Student: The target is a RidA family protein from Alphaproteobacteria: MKILNPPTVWTVPEQFRTIYTHALETPAGRTLFVSGQFGVAPDGKMHSDFPEQLGQAMDNVEALLSAAGMELKDVAKTTFFLTRATDLPALGQARRARWASDTPAAVTVIVVAALARPDALIEVEVTAVRP

The starting minibinder is: SAEEEIEAARQKLERILAPYRARSDVTAAVELGENEKYVWVDAYAIETDENGEERLLYVYGLAKRKDR

Predicted starting complex, target first:
């Protein structure tokens, strides 16, 4: 995968350089589209707390990557949907602890009015490519 | 080193958060972390009003890869 940082685009601030890049070009390969993951466990249950929902959503993404024979390094794009801006610090902490990289994916983080499940605090959508 | 850079960032963040910590209606924290590959610091300040409604005032984090 190839990171693109042209001088005609603003510089990714240092604090984010391990958790997102502006653009990531992929070679030809297998593409995996991961539907947005809620913090729903294999038994169908979801914790009420943001850190637990996020941890489970991240676990679900990692399990789906593994089922496709892929790894976190194969992730090209991630989108995080939150319902509360006050959860942004906890999201940042988990991303640095679990998903930091010298070659991070392209990322969108957005706070929305609601998600498709009324008790959901986070949804994580991923696209991965393995050449 | 990554550890030295993160400690410098932690010290700067403590200075940035000092005004927030002076407020009784604000929770502010600077937190260190690390794993096998990375060391990091996270900082935030959250205001809680008299109705219990929260507002994010500050958020910052920085991770550095360890030399390996």

Tutor: Every structure and outcome here is computed rather than measured, so even a plausible effect on binding is only a prediction.

Student: The first variant puts asparagine in place of Asp42, serine in place of Gly61 and aspartate in place of Ala63. All three original residues contact the target's Arg96, Asp42 through a salt bridge. Does it bind more tightly than the starting design?

Tutor: No, predicted binding is weaker, so the start remains the incumbent. Ser61 hydrogen-bonds to the target's Arg96 and Asp63 takes over the salt bridge, but the binder's Leu56 loses the target's Thr86 and Leu88, which may outweigh those gains.

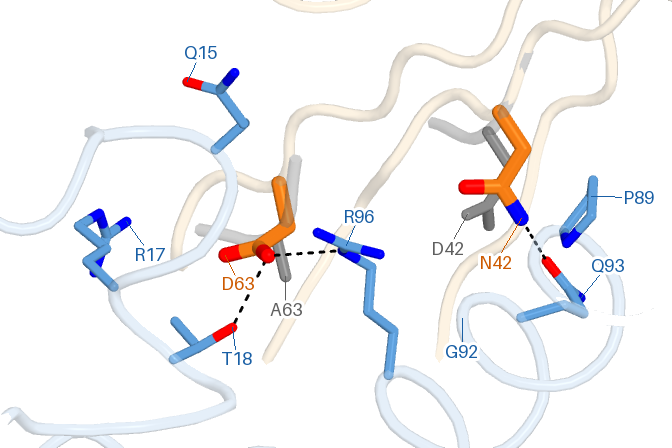
Aspartate in place of Ala63 and asparagine in place of Asp42 near the target's Thr18, Gln93 and Arg96, with old side chains gray, new ones orange and target residues blue. These views use one predicted model apiece and draw its polar contacts as dashes; the discussion ignores those that don't recur across predictions.

Student: Next come threonine in place of Leu62, which lies against the target's Glu14 and Gln15, and aspartate in place of Ala63, which touches its Thr18 and Arg96. True or false: this variant binds less tightly than the incumbent.

Tutor: True, in the prediction. Asp63 bonds to both its target neighbours, but the smaller Thr62 keeps only Gln15, a possible cost.

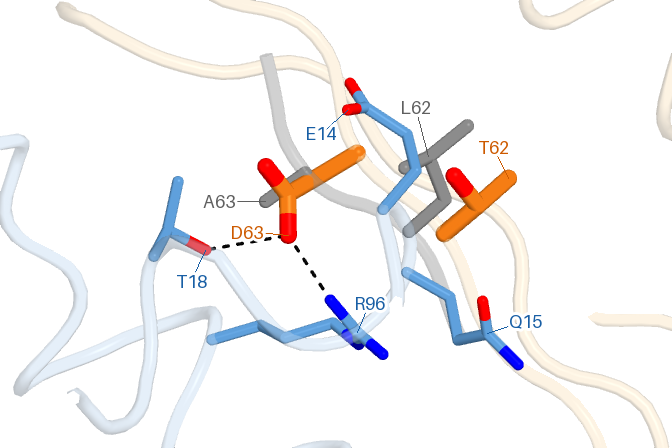
Aspartate in place of Ala63 and threonine in place of Leu62, with the target's Glu14, Gln15, Thr18 and Arg96.

Student: Say whether threonine in place of Leu62 hurts or helps alongside alanine in place of Gly61, whose backbone hydrogen-bonds to the target's Arg96.

Tutor: The pair is predicted to hurt badly, leaving no reliable bound structure. Suspicion falls on Ala61, though size alone cannot explain it, since serine there allowed a complex.

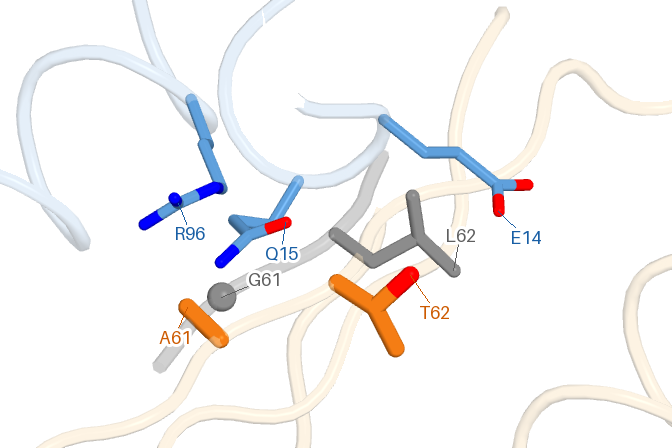
Threonine in place of Leu62 and alanine in place of Gly61, with the target's Glu14, Gln15 and Arg96.

Student: What happens to recognition with arginine in place of Lys37, phenylalanine in place of Tyr38 and glutamate in place of Asp42? Lys37 has no steady partner, Tyr38 hydrogen-bonds to the target's Asp102, and Asp42 pairs with its Arg96.

Tutor: Predicted recognition suffers. Glu42 keeps the salt bridge and Arg37 grazes the target's Ala100. Phe38, lacking a hydroxyl, loses the target's Asp102 and also Thr18, which is a plausible cause.

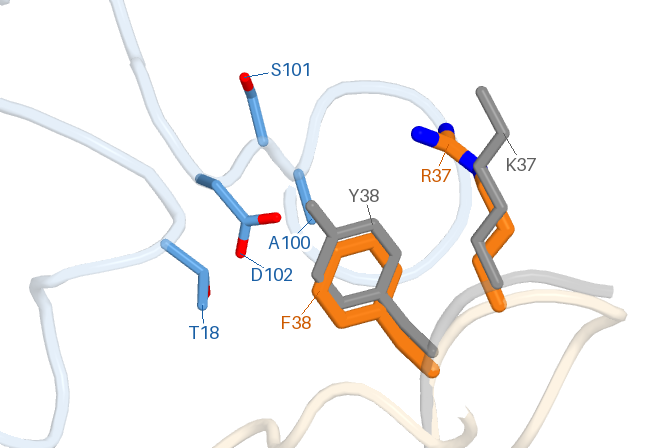
Phenylalanine in place of Tyr38 and arginine in place of Lys37, with the target's Thr18, Ala100 and Asp102.

Student: Take phenylalanine in place of Tyr38, lysine in place of Leu62 and glutamate in place of Arg65, which forms a salt bridge with the target's Asp102. Is affinity intact?

Tutor: No, expected affinity drops steeply, and the binder cannot be placed with confidence. Both partners of the target's Asp102 are gone, and Glu65 probably repels it.

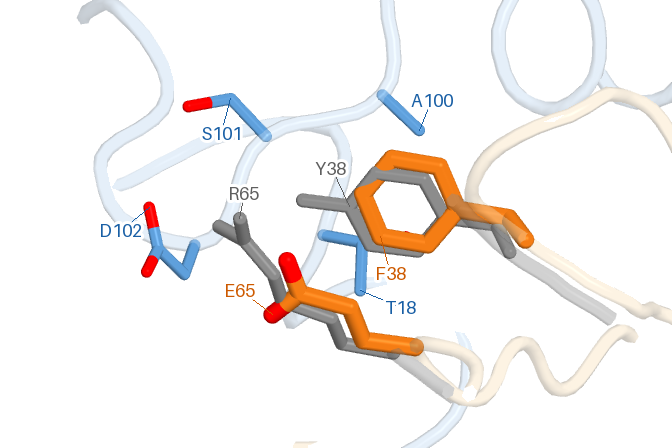
Phenylalanine in place of Tyr38 and glutamate in place of Arg65, with the target's Ala100, Ser101 and Asp102.

Student: How would valine in place of Leu56, leucine in place of Tyr60 and valine in place of Leu62 change the interaction? Leu56 rests against the target's Thr86, Leu88 and Pro89, and the other two against its Gln15.

Tutor: They would weaken it greatly, by the prediction, and no dependable complex emerges. Every replacement is smaller, so packing may fail at several points along this binder strand.

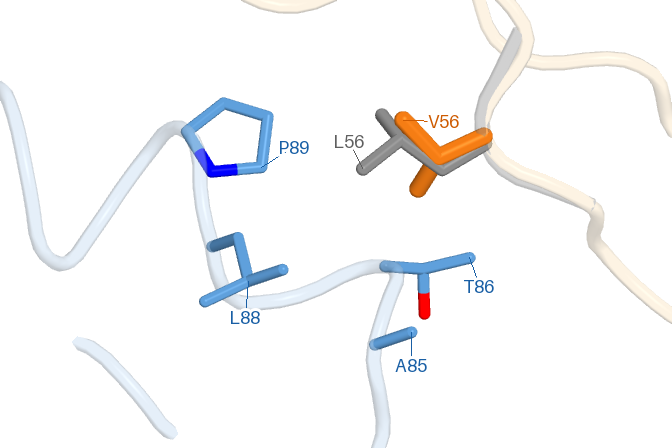
Valine in place of Leu56, laid onto the incumbent's pose beside the target's Thr86, Leu88 and Pro89.

Student: Now take aspartate in place of Glu54, which just brushes the target's Thr86, with phenylalanine in place of Tyr60 and leucine in place of Arg65. Is binding tighter?

Tutor: No, it is predicted to be far weaker, with no trustworthy arrangement. Leucine cannot form a salt bridge with the target's Asp102, though losing the Tyr60 hydroxyl might matter too.

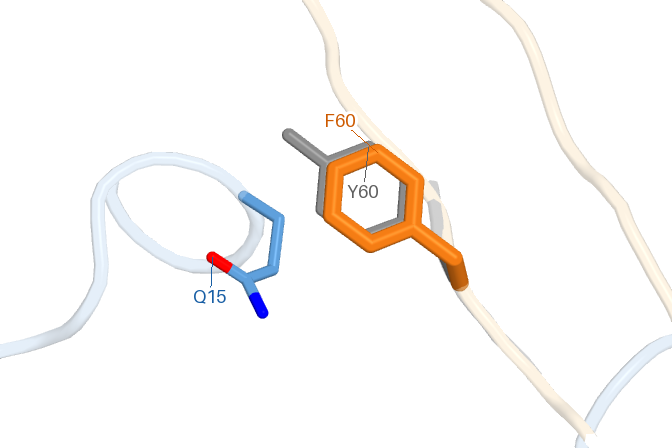
Phenylalanine in place of Tyr60, beside the target's Gln15.

Student: Consider alanine in place of Glu54 and histidine in place of Lys64, which forms a salt bridge with the target's Glu14. True or false: binding is less tight.

Tutor: True, as modelled. Ala54 still brushes the target's Thr86, while His64 hardly reaches its Glu14. Histidine is shorter and mostly uncharged, so the lost bridge is the likelier cause.

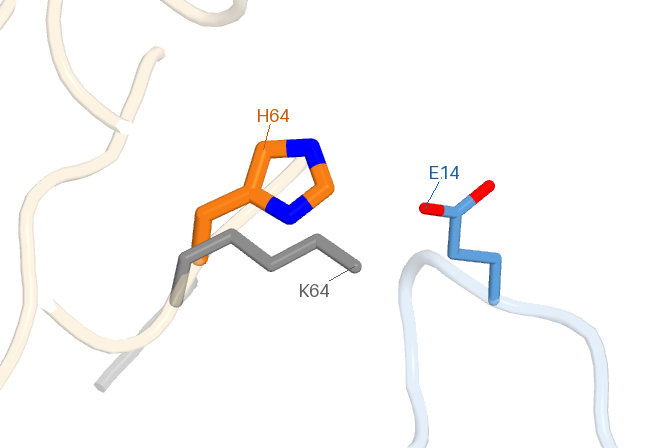
Histidine in place of Lys64, beside the target's Glu14.

Student: Does it hurt or help to put glutamine in place of Asp42, the salt-bridge partner of the target's Arg96, and tyrosine in place of Val59, which touches its Pro89?

Tutor: Neither; predicted binding is about equal, and the incumbent stays. Gln42 hydrogen-bonds to the backbone of the target's Pro89, and Tyr59 reaches its Arg96. These gains may offset the lost salt bridge and a lost backbone bond from the binder's Gly61.

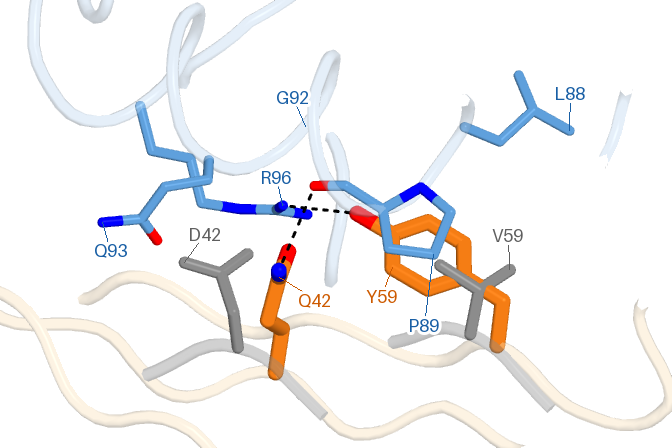
Glutamine in place of Asp42 and tyrosine in place of Val59, with the target's Pro89, Gln93 and Arg96.

Student: I wonder how recognition fares with glutamine in place of Asp42 and threonine in place of Leu62, the neighbour of the target's Glu14 and Gln15.

Tutor: It suffers in the prediction. Gln42 bonds to the target's backbone at Pro89 and Gln93, but Thr62 loses Glu14, and without Tyr59 nothing new engages Arg96, which may explain the decline.

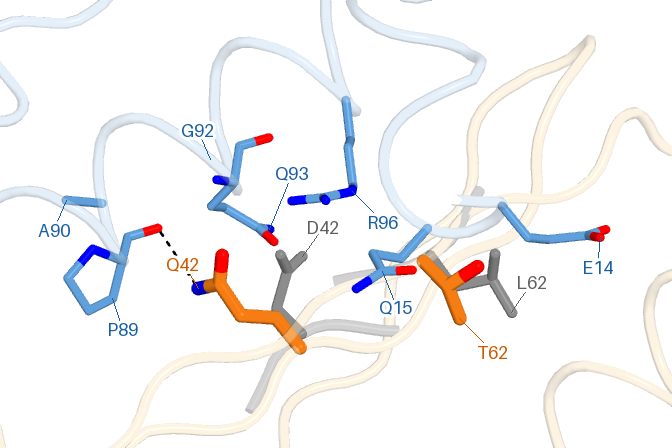
Glutamine in place of Asp42 and threonine in place of Leu62, with the target's Gln15, Pro89, Gln93 and Arg96.

Student: Do lysine in place of Tyr38 and valine in place of Arg65, both partners of the target's Asp102, leave affinity intact?

Tutor: No, computed affinity falls sharply, and the binder's position becomes uncertain. Lysine's charge apparently cannot make up for losing both the ring and the arginine at this target loop.

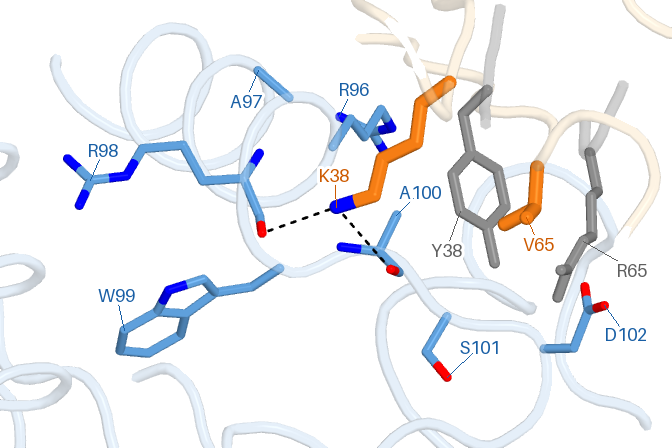
Lysine in place of Tyr38 and valine in place of Arg65, with the target's Ala100, Ser101 and Asp102.

Student: How would tyrosine in place of Ile46, lysine in place of Tyr60 and serine in place of Ala63 change things? The originals touch the target's Thr86, Gln15, and Thr18 with Arg96, respectively.

Tutor: They would greatly weaken the predicted interaction, leaving no credible complex. Added bulk at 46 or the missing ring at 60 could be responsible, but nothing separates the mutations.

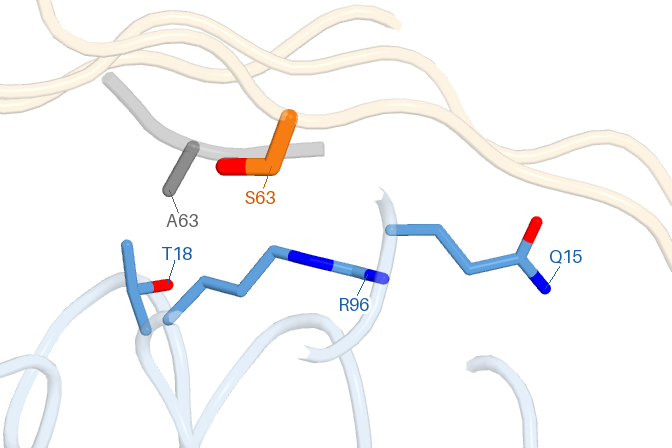
Serine in place of Ala63, with the target's Gln15, Thr18 and Arg96.

Student: Now combine asparagine in place of Asp42, tyrosine in place of Val59 and threonine in place of Leu62, whose partners include the target's Arg96, Pro89 and Glu14, respectively. Does this variant bind more tightly?

Tutor: Yes, it is predicted to, and it becomes the incumbent with all three mutations. Asn42 hydrogen-bonds to the backbone of the target's Pro89, Tyr59 covers its Leu88 and Pro89 and bonds to Arg96, and Thr62 keeps Gln15. The binder's Trp40 also gains the target's Gln93, as it did in some weaker variants. Tyrosine seems suited to spanning nonpolar and charged residues on this helix, but no mutation earns the credit alone.

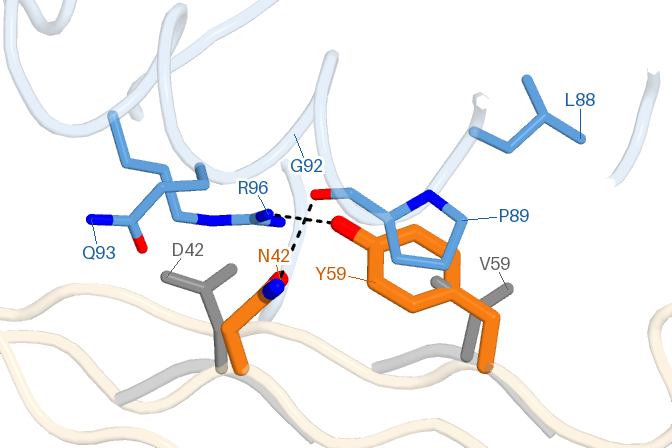
Asparagine in place of Asp42 and tyrosine in place of Val59, with the target's Leu88, Pro89, Gln93 and Arg96.

Student: On that incumbent, take isoleucine in place of Tyr44, which lies against the target's Pro89, and glutamine in place of Arg65, paired with its Asp102. True or false: binding is less tight.

Tutor: True, and by a wide predicted margin, with no convincing bound structure. Aromatic rings stack well on proline and glutamine has no charge, so either mutation could be costly.

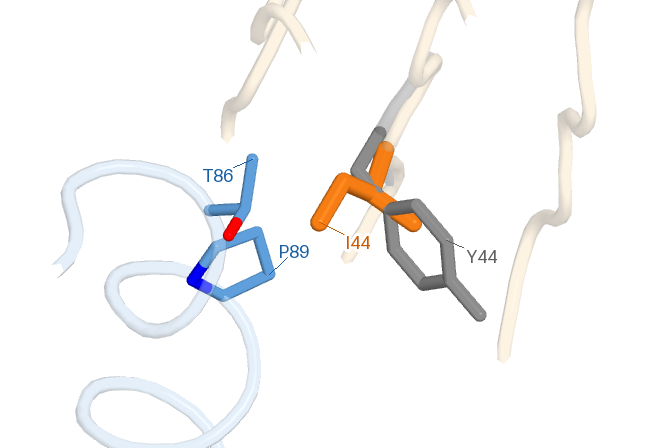
Isoleucine in place of Tyr44, laid onto the incumbent's pose beside the target's Thr86 and Pro89.

Student: Say whether phenylalanine in place of Glu54, glutamate in place of Leu56 and phenylalanine in place of Tyr60 hurt or help. Leu56 now contacts the target's Ala85, Thr86, Leu88 and Pro89.

Tutor: They are expected to hurt severely, and the binder finds no reliable placement. A charge probably suits that largely nonpolar patch poorly, although Tyr60 changes too.

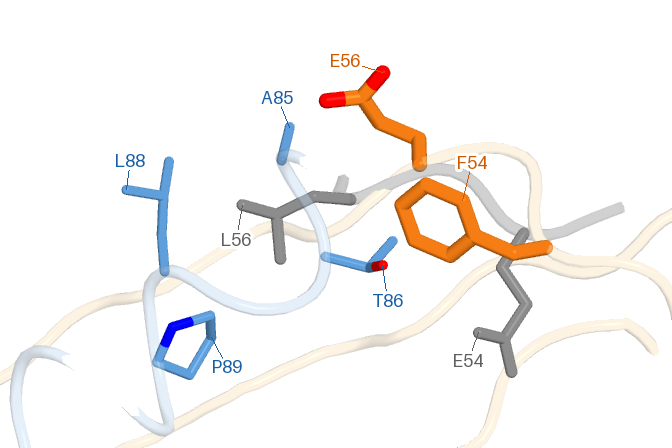
Glutamate in place of Leu56 and phenylalanine in place of Glu54, laid onto the incumbent's pose by the target's Thr86, Leu88 and Pro89.

Student: What about recognition with glutamine in place of Glu54, at the edge of the target's Thr86, and leucine in place of Ala63, against its Arg96?

Tutor: Modelled recognition suffers. Gln54 stays marginal and Leu63 adds the target's Thr18, but the binder's Tyr38 loses that threonine and Ser101. The leucine may be crowding the tyrosine out.

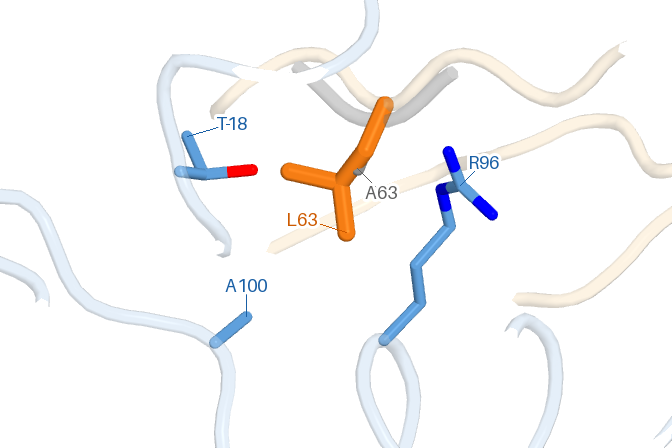
Leucine in place of Ala63, with the target's Thr18, Arg96 and Ala100.

Student: Is affinity intact with isoleucine in place of Tyr38, glutamate in place of Asn42 and leucine in place of Tyr60? The originals meet the target's Asp102 loop, Pro89 backbone and Gln15, respectively.

Tutor: No, predicted affinity drops heavily, with no dependable complex. Glutamate at 42 allowed one earlier, so the missing tyrosines are the stronger suspects.

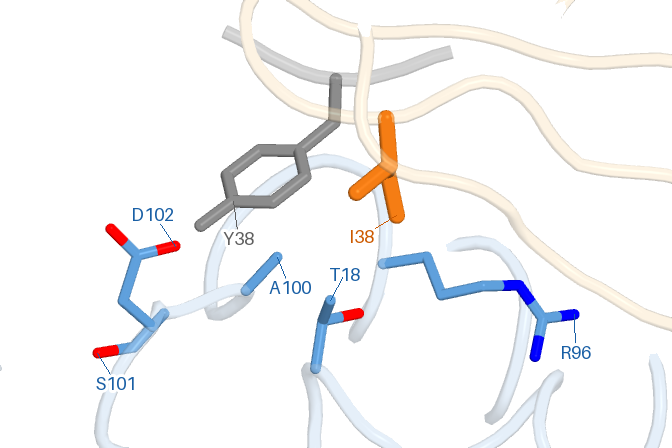
Isoleucine in place of Tyr38, with the target's Thr18, Ala100, Ser101 and Asp102.

Student: How would serine in place of Gly61 and aspartate in place of Ala63, both contacting the target's Arg96, change the interaction?

Tutor: They would strengthen it, in the prediction, and both are kept. Ser61 retains the backbone bond to the target's Arg96 and adds another hydrogen bond. Asp63 forms salt bridges with the target's Arg17 and Arg96 and hydrogen-bonds to Thr18. This apparently outweighs Tyr59 losing its bond to Arg96 and Lys64 its bridge to the target's Glu14. The weaker first variant differs only in lacking Tyr59 and Thr62, so context matters.

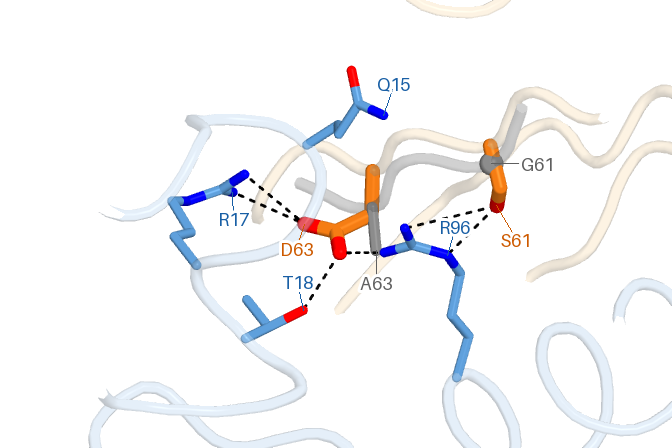
Aspartate in place of Ala63 and serine in place of Gly61, with the target's Arg17, Thr18 and Arg96.

Student: Which design is best overall?

Tutor: This last one, carrying Asn42, Tyr59, Ser61, Thr62 and Asp63. It is predicted to bind far better than the start, with a confidently modelled interface. Its sequence is: SAEEEIEAARQKLERILAPYRARSDVTAAVELGENEKYVWVNAYAIETDENGEERLLYYYSTDKRKDR

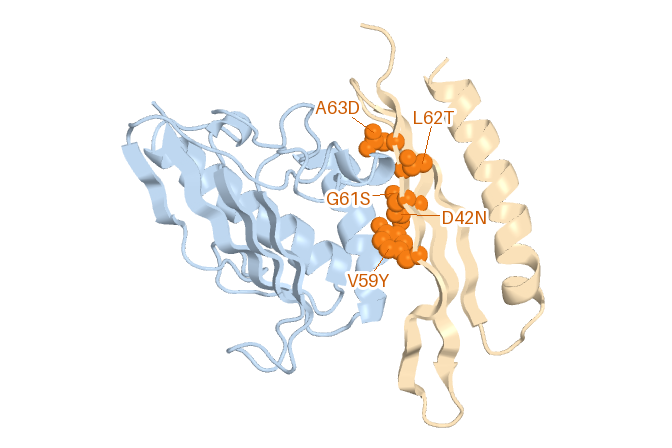
The final complex, with the target pale blue, the binder pale orange and side chains that differ from the start as orange spheres.

Student: What does this target want from a binder?

Tutor: Around the target's Arg17, Thr18 and Arg96, the predictions favor aspartate at binder position 63 and serine at 61, given Tyr59 and Thr62. Along the target's helix from Thr86 to Ala97, they favor nonpolar and aromatic cover from Trp40, Tyr44, Ile46, Leu56 and Tyr59, with Asn42 bonding to the backbone. They also favor keeping Tyr38 and Arg65 for the target's Asp102, and Tyr60 against its Gln15.

They disfavor a shorter or charged residue at 56, leucine at 63, alanine at 61 and histidine at 64. Every variant replacing Tyr60 or Arg65 loses its reliable bound structure. Because mutations always come in groups, these preferences remain inferences.